# Substitutions in a minibinder against a Noviherbaspirillum response regulator

The target is a response regulator from Noviherbaspirillum sp., or possibly one domain of it.

Target sequence: MPRLQSDTQAAGYNAPNPPARVLIVEDNHHLAQLFSDLLEVLGCTSDVALSARSGLDMVHKKRPDLIFCDLRLPGEMDGFGFAREFRSMSLSPFVPLVAVTGLCTAEDREKAMQAGFDRIFIKPLKFNEIQELVDSLHR

Starting minibinder: MTEIEKIVKTLRGEVKISVKNDKKGNLDIEEARKYLKALEKMIEFFKENGMEQTEEFQQLMLMYNIIKYLIKKNEQ

Predicted starting complex, target first:
Amino acid sequence: MPRLQSDTQAAGYNAPNPPARVLIVEDNHHLAQLFSDLLEVLGCTSDVALSARSGLDMVHKKRPDLIFCDLRLPGEMDGFGFAREFRSMSLSPFVPLVAVTGLCTAEDREKAMQAGFDRIFIKPLKFNEIQELVDSLHR
Amino acid sequence: MTEIEKIVKTLRGEVKISVKNDKKGNLDIEEARKYLKALEKMIEFFKENGMEQTEEFQQLMLMYNIIKYLIKKNEQ
Repeated sequence: MPRLQSDTQAAGYNAPNPPARVLIVEDNHHLAQLFSDLLEVLGCTSDVALSARSGLDMVHKKRPDLIFCDLRLPGEMDGFGFAREFRSMSLSPFVPLVAVTGLCTAEDREKAMQAGFDRIFIKPLKFNEIQELVDSLHR
Repeated sequence: MTEIEKIVKTLRGEVKISVKNDKKGNLDIEEARKYLKALEKMIEFFKENGMEQTEEFQQLMLMYNIIKYLIKKNEQ
């Protein structure tokens, strides 16, 4: 039987899965940085995009494992526009896309699902929801 | 610097919260408990004054969750 955990837990010998890469699309820099900090203590690496367009540029450079995107973003493209553009790329394997919003009407929920979001998290973000999602990526 | 002063400066972007798991001594457990208590007081103040919809409240909640998790992790 091949050895599965024969070496020390140092990276590079019997390495666990690499940390999930998470993209945060959020125009509030301080909030985005704190969210990034939370994801890092949970064992992820993260990148912050302050606009939908910047977020799409970052996806082109390096594919994330998970995206959190605020539904309401300033500029020419909002979170719904981001989702539609991202899904048009048809990336494989599938990348979960989570909407983040302060207020979510039934209409917003329908629009988010139609745009390609898989889940909606309501601000302020609940730690258990974030942790559960991150844990599912590291399985 | 007092824990409340640290919180206010972090909300303003003037200092960074140390959020990495710090075996390196950046996060003293006793200091972290004081920080958590100050965060709890500020969070209750925001709730009592109907300020839960502010971006500052969202930041406070993130800070609270980070510090609480770090304390839990180091107590195990």

All structures here are computed, and every effect on binding is a prediction drawn from them rather than a measurement.

## 1. M63F

The first design substitutes phenylalanine for Met63, which lies in the binder's third helix and rests against target Leu34. With M63F, the binder is predicted to grip the target far worse, and the starting design remains the current lead. The variant has no reliable modeled placement, so its contacts are unknown. A rigid ring may not fit the space that a slender methionine occupies.

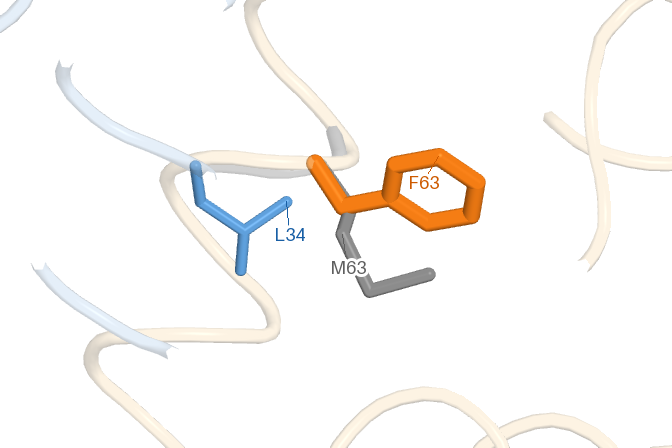
M63F beside target Leu34, with the old side chain in gray, the new one in orange and target residues in blue. In every panel, a dashed line is a polar contact in that particular model; some don't hold up in repeat predictions, and the text doesn't count them.

## 2. Q59K

Binder Gln59, also in the third helix, contacts target Leu31 and Leu34. The Q59K substitution greatly boosts predicted affinity, and this design becomes the current lead. Lys59 keeps both leucine contacts and adds one with target His30. Its longer hydrocarbon stem probably covers more of this helical surface while leaving the charged tip in water.

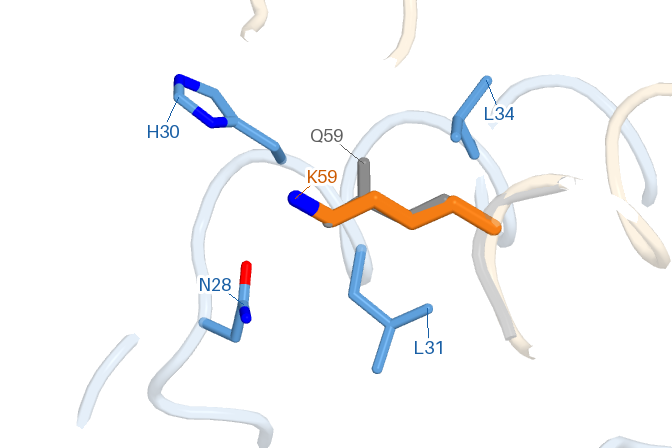
Q59K with target Asn28, His30, Leu31 and Leu34.

## 3. E55N

Binder Glu55, early in the third helix, forms a hydrogen bond with Asn28 in a target loop. Variant E55N is predicted to be affinity-preserving and is not carried forward. The shorter Asn55 loses the bond and only grazes target Asn28 and Leu31, which suggests that the bond contributes little net stability.

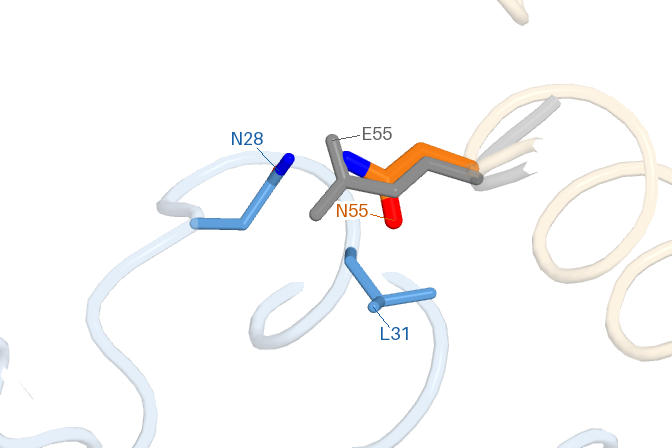
E55N with target Asn28 and Leu31.

## 4. I66T

Ile66, in the binder's third helix, sits against target Asp37 and Leu38. Introduced into the current lead, I66T is a large setback for predicted binding and is dropped. The model cannot place this variant on the target with confidence. Threonine is branched like isoleucine but smaller and more polar, so it plausibly leaves Leu38 poorly covered.

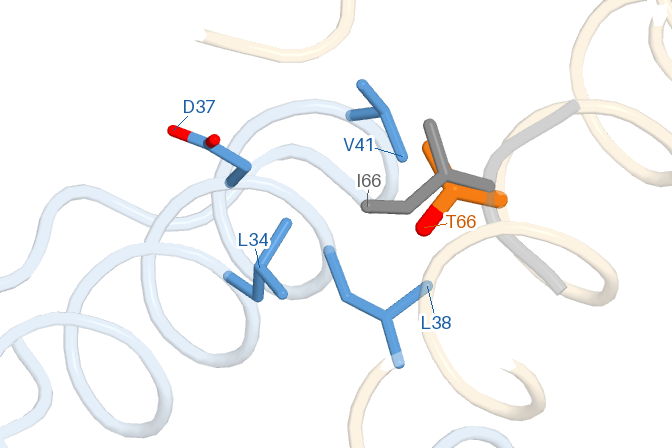
The I66T variant laid onto the earlier design's pose, with target Leu34, Asp37, Leu38 and Val41.

## 5. M63R

This design returns to binder Met63, the neighbor of target Leu34, and substitutes arginine. For the M63R variant, we would expect binding to be far weaker than that of the current lead, which stands. Again no dependable arrangement of the complex emerges. Both replacements are bulkier than methionine, so limited room could explain both results, with arginine's charge a possible further cost beside a leucine.

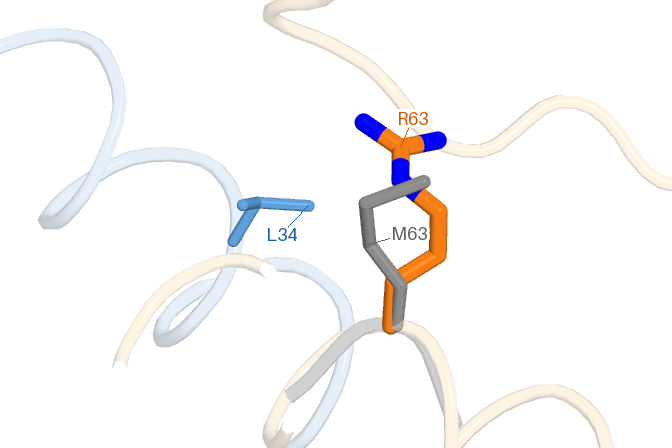
M63R beside target Leu34.

## 6. D22F

Asp22, in the binder's first helix, makes no consistent contact with the target. With D22F, the binder is predicted to grip the target far better, and this design becomes the current lead. Phe22 has no regular target partner either, but binder Arg12 now hydrogen-bonds to target His30 and lies against His30 and Leu34. The effect appears indirect, perhaps through a shift in how the first helix sits, although the contacts do not reveal a mechanism.

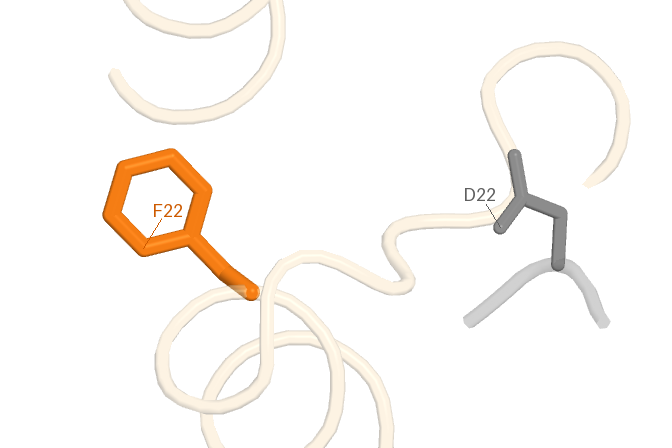
D22F with the old binder laid onto the new pose, where no target residue is near enough to be drawn.

## 7. N65Y

Binder Asn65, in the third helix, touches only target Phe127. The N65Y substitution boosts predicted affinity, making this design the current lead. Tyr65 contacts target Leu38, Leu125, Lys126 and Phe127, and hydrogen-bonds to the backbone of Leu125 and Phe127. Its ring probably fills nonpolar space between the target's helix and loop while its hydroxyl engages the main chain. The predicted gain comes even though binder Val19 draws away from target Val41, and binder Met61 from target Pro124.

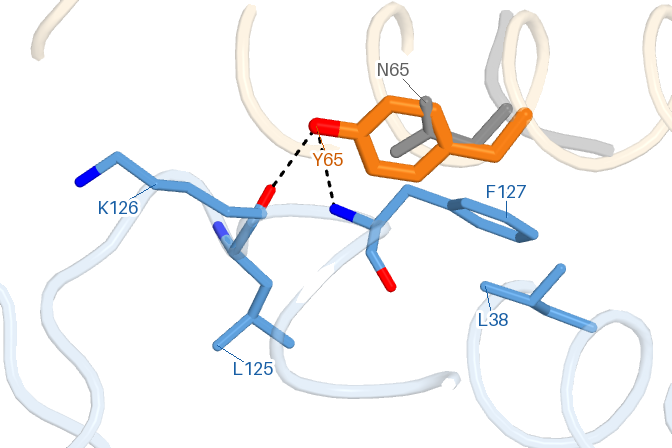
N65Y with target Leu38, Leu125, Lys126 and Phe127.

## 8. M61I

Met61, in the binder's third helix, now only brushes Pro124 in the target loop. Variant M61I is predicted to be affinity-preserving, and Met61 is retained. Ile61 makes fuller contact with the proline, but this patch seems too peripheral for the extra packing to matter.

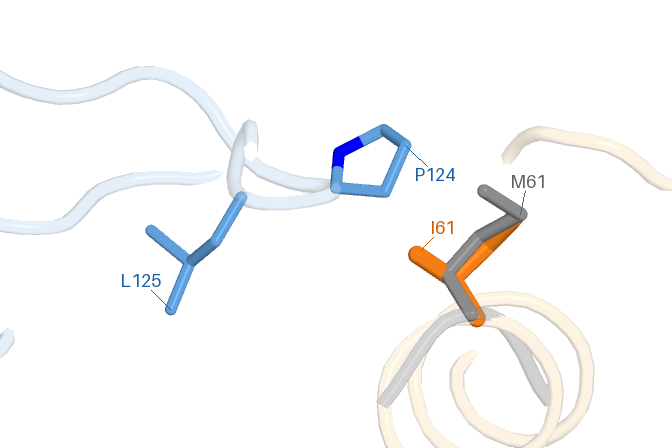
M61I with target Pro124 and Leu125.

## 9. V19L

Val19, in the binder's first helix, lies just within reach of target Val41. Introduced into the current lead, V19L is a neutral change for predicted binding and is not kept. Leu19 settles against target Asp37 instead. An acidic neighbor probably offers little reward for a larger nonpolar side chain.

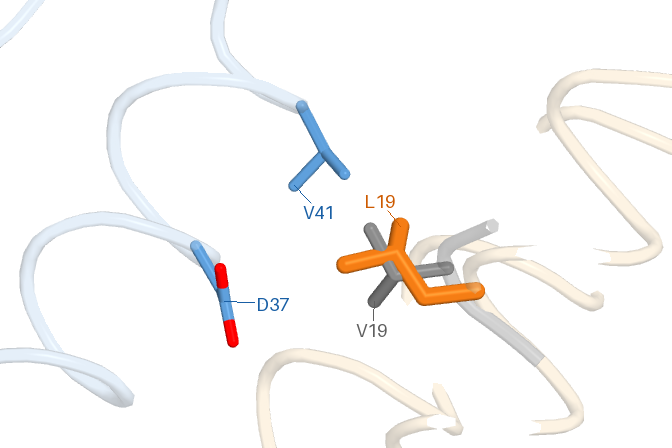
V19L with target Asp37 and Val41.

## 10. L62Q

Leu62, in the binder's third helix, nestles among target Leu31, Leu34 and Phe35. For the L62Q variant, we would expect binding to be far weaker than that of the current lead, which is kept.

Gln62 retains those neighbors, reaches target Pro124 and Leu125, and hydrogen-bonds to the Leu125 backbone. Elsewhere, binder Lys23 and Met61 gain packing with target Glu40 and Pro124 respectively, while binder Ile66 loses target Asp37. The likely problem is the cost of stripping water from a polar amide in a hydrophobic pocket, which the added contacts apparently do not repay.

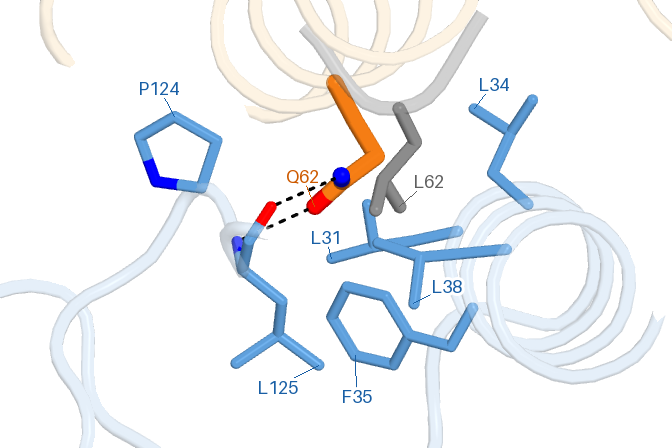
L62Q with target Leu31, Leu34, Phe35, Leu38, Pro124 and Leu125.

## 11. Y65W

This design puts tryptophan in place of binder Tyr65, which spans target Leu38 and Leu125 through Phe127 and bonds to the backbone there. With Y65W, the binder is predicted to grip the target worse, so tyrosine stays. Trp65 touches only Phe127 and makes none of the backbone bonds, and binder Leu62 loses contact with target Leu31. Aromatic character alone seems insufficient, as the wider ring system lacks tyrosine's shape and terminal hydroxyl.

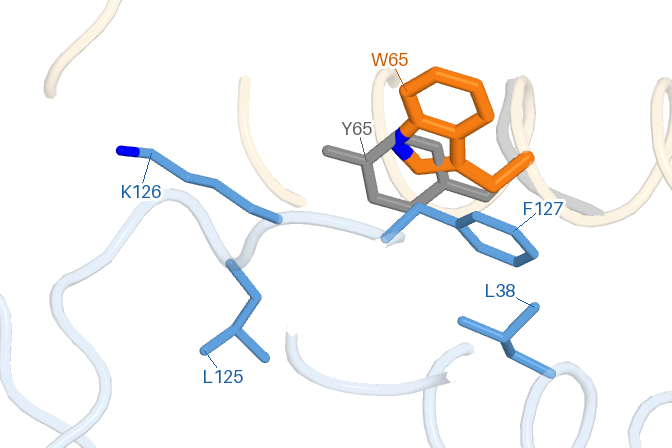
Y65W with target Leu38, Leu125, Lys126 and Phe127.

## 12. K23R

Lys23, in the binder's first helix, forms a salt bridge with target Glu40. The K23R substitution spares predicted affinity and is not adopted. Arg23 forms the same bridge, suggesting that either long, positively charged side chain serves here.

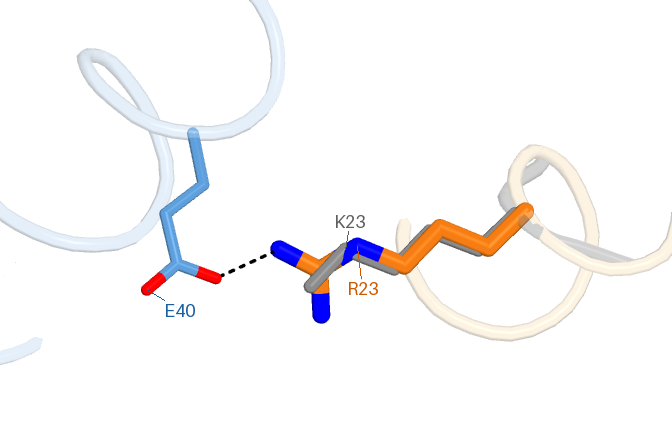
K23R with target Glu40.

## 13. Q58S

Gln58, in the binder's third helix, contacts target Leu31, Lys123 and Pro124. Variant Q58S is predicted to be affinity-preserving, and the current lead is unchanged. The small Ser58 reaches only Pro124. Meanwhile, binder Glu55 forms a salt bridge with target Lys123 and binder Met61 closes onto Pro124, which may offset the lost packing.

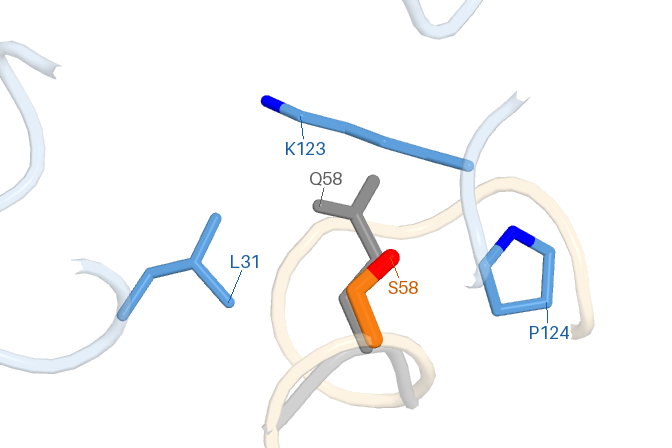
Q58S with target Leu31, Lys123 and Pro124.

## 14. E55N

E55N is now applied to the current lead, where binder Glu55 touches and hydrogen-bonds to target Asn28 but also lies near the like-charged target Glu26. In this background, the substitution is again neutral for predicted binding and is set aside. Asn55 keeps only marginal contact with Asn28. Binder Val19 regains target Val41, while binder Leu62 loses target Leu31. Relief of charge repulsion may balance the lost hydrogen bond.

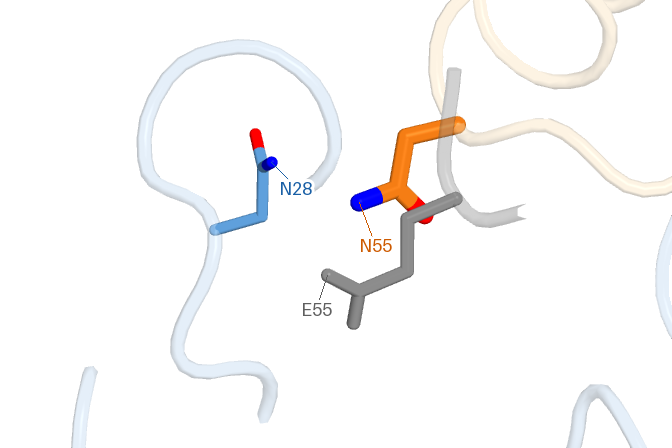
E55N with target Asn28.

## 15. K16Q

Lys16, in the binder's first helix, has no lasting partner on the target. For the K16Q variant, we would expect binding on par with that of the current lead, so lysine is retained. Gln16 skims target Gln33 and Asp37, and binder Met61 gains contact with target Pro124. Such light additions at the rim are probably too small to matter.

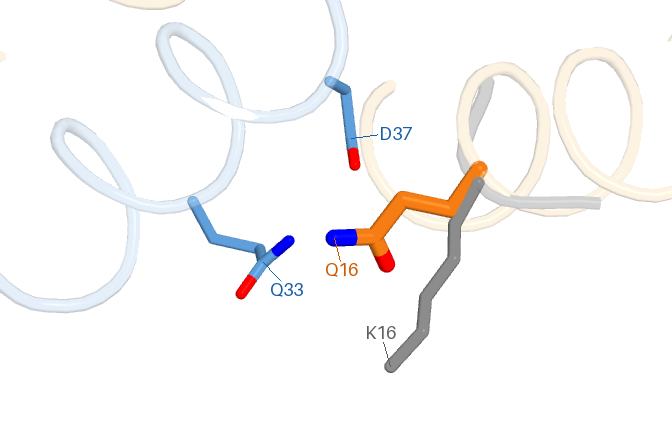
K16Q with target Gln33 and Asp37.

## 16. E55F

Here phenylalanine replaces binder Glu55, which bonds to target Asn28 and sits close to target Glu26. With E55F, the binder is predicted to grip the target about the same, and the design is not taken further. Phe55 exchanges the polar interactions for contact with target Leu31, and binder Val19 again meets target Val41. Acidic, amide and aromatic side chains all fare alike, suggesting a tolerant edge position.

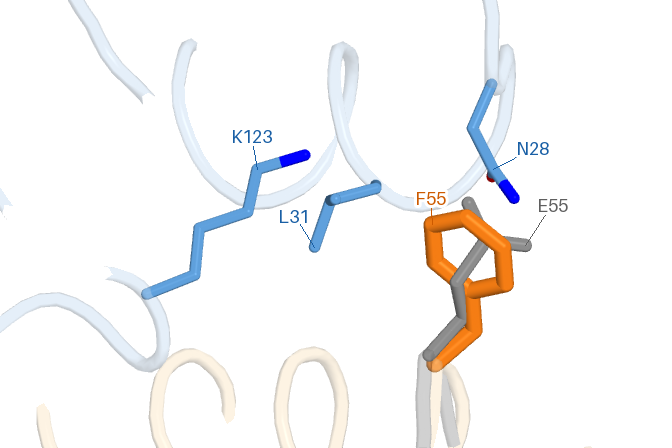
E55F with target Asn28, Leu31 and Lys123.

## 17. Y65K

This design substitutes lysine for binder Tyr65, whose contacts are target Leu38, Leu125, Lys126 and Phe127. The Y65K substitution severely compromises predicted affinity and is discarded. Lys65 keeps only Phe127 and loses the backbone hydrogen bonds, although binder Met61 gains target Pro124. Like asparagine and tryptophan, lysine fails to reproduce tyrosine's fit. Its charge may also be unwelcome on this largely nonpolar patch near target Lys126.

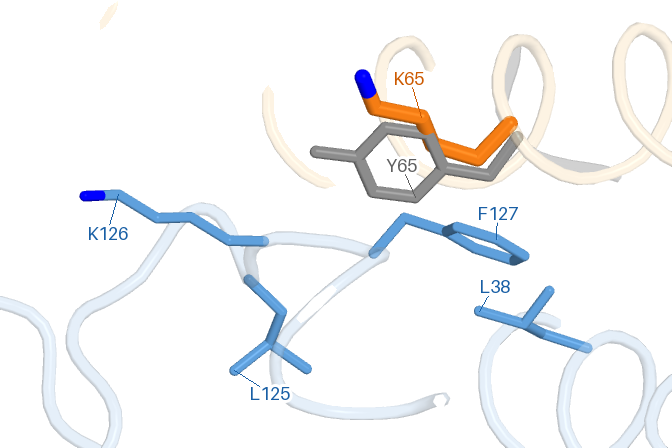
Y65K with target Leu38, Leu125, Lys126 and Phe127.

## 18. V19M

Binder Val19, in faint contact with target Val41, is changed to methionine. Variant V19M is predicted to be affinity-preserving and is not carried forward. Met19 reaches both target Asp37 and Val41, and binder Lys16 forms a salt bridge with Asp37. However, binder Leu62 loses target Leu31 and binder Ile66 loses target Leu34, so gains at the edge may be canceled at the center.

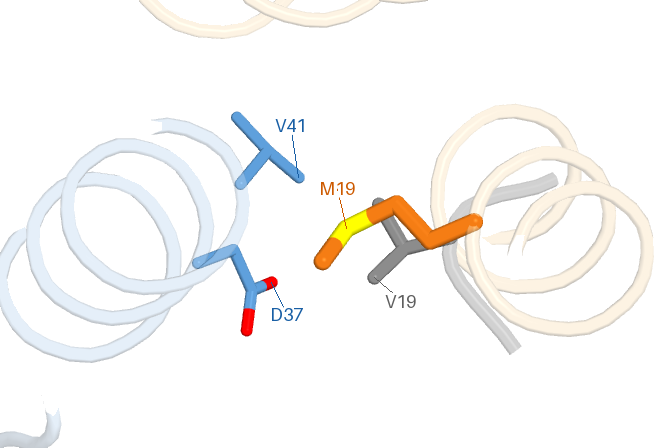
V19M with target Asp37 and Val41.

## 19. E40K

The binder's own Glu40, in its second helix, does not regularly touch the target. Introduced into the current lead, E40K is a neutral change for predicted binding and is not kept. Lys40 also stays clear of the target, which probably explains why the charge reversal has little effect.

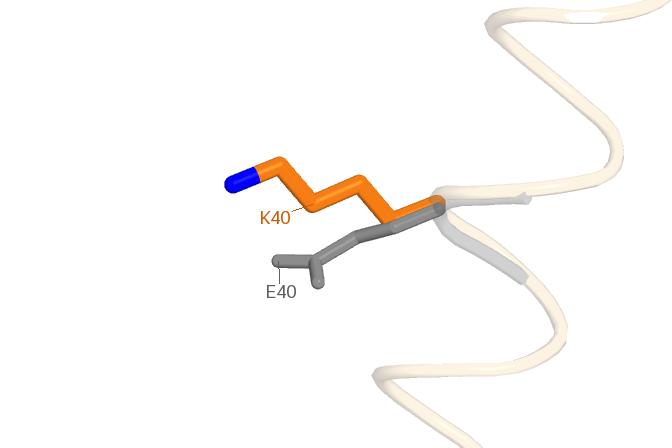
E40K on the binder, with no target residue close enough to be drawn.

## The resulting design

The best design overall combines Q59K, D22F and N65Y. Its interface is modeled with confidence, and its predicted binding is far stronger than that of the starting design.

Final sequence: MTEIEKIVKTLRGEVKISVKNFKKGNLDIEEARKYLKALEKMIEFFKENGMEQTEEFQKLMLMYYIIKYLIKKNEQ

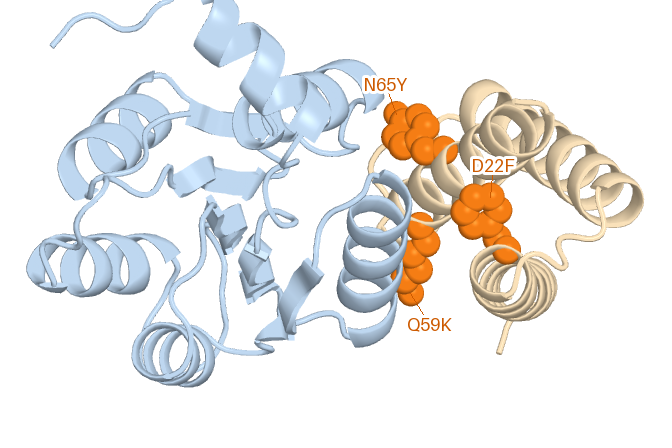
The whole final complex, with the target in pale blue, the binder in pale orange and the side chains that differ from the start as orange spheres.

## What this target wants from a binder

The predictions favor a helix that presents nonpolar side chains to target Leu31, Leu34, Phe35 and Leu38. On the binder, that means leucine at position 62, methionine at 63 and isoleucine at 66. Position 65 does best with tyrosine, which combines ring packing with hydrogen bonds to the backbone of target Leu125 and Phe127. Binder Phe57, Tyr69 and Leu70 extend the interface over target Pro124, Val41, Leu42 and Phe127, but were never varied.

Beside this core, the models favor lysine at binder position 59, reaching target His30. They also favor phenylalanine at 22, which seems to act indirectly and is accompanied by binder Arg12 engaging His30. Lysine and arginine at 23 pair equally well with target Glu40, and binder positions 16, 19, 40, 55, 58 and 61 tolerate the substitutions tried without a clear gain.

The predictions argue against polar replacements at binder positions 62 and 66, bulkier residues at 63, and giving up the tyrosine at 65. Additional contacts alone are a poor guide, since the modeled benefit appears to depend on matching each side chain's size and polarity to the surface it covers.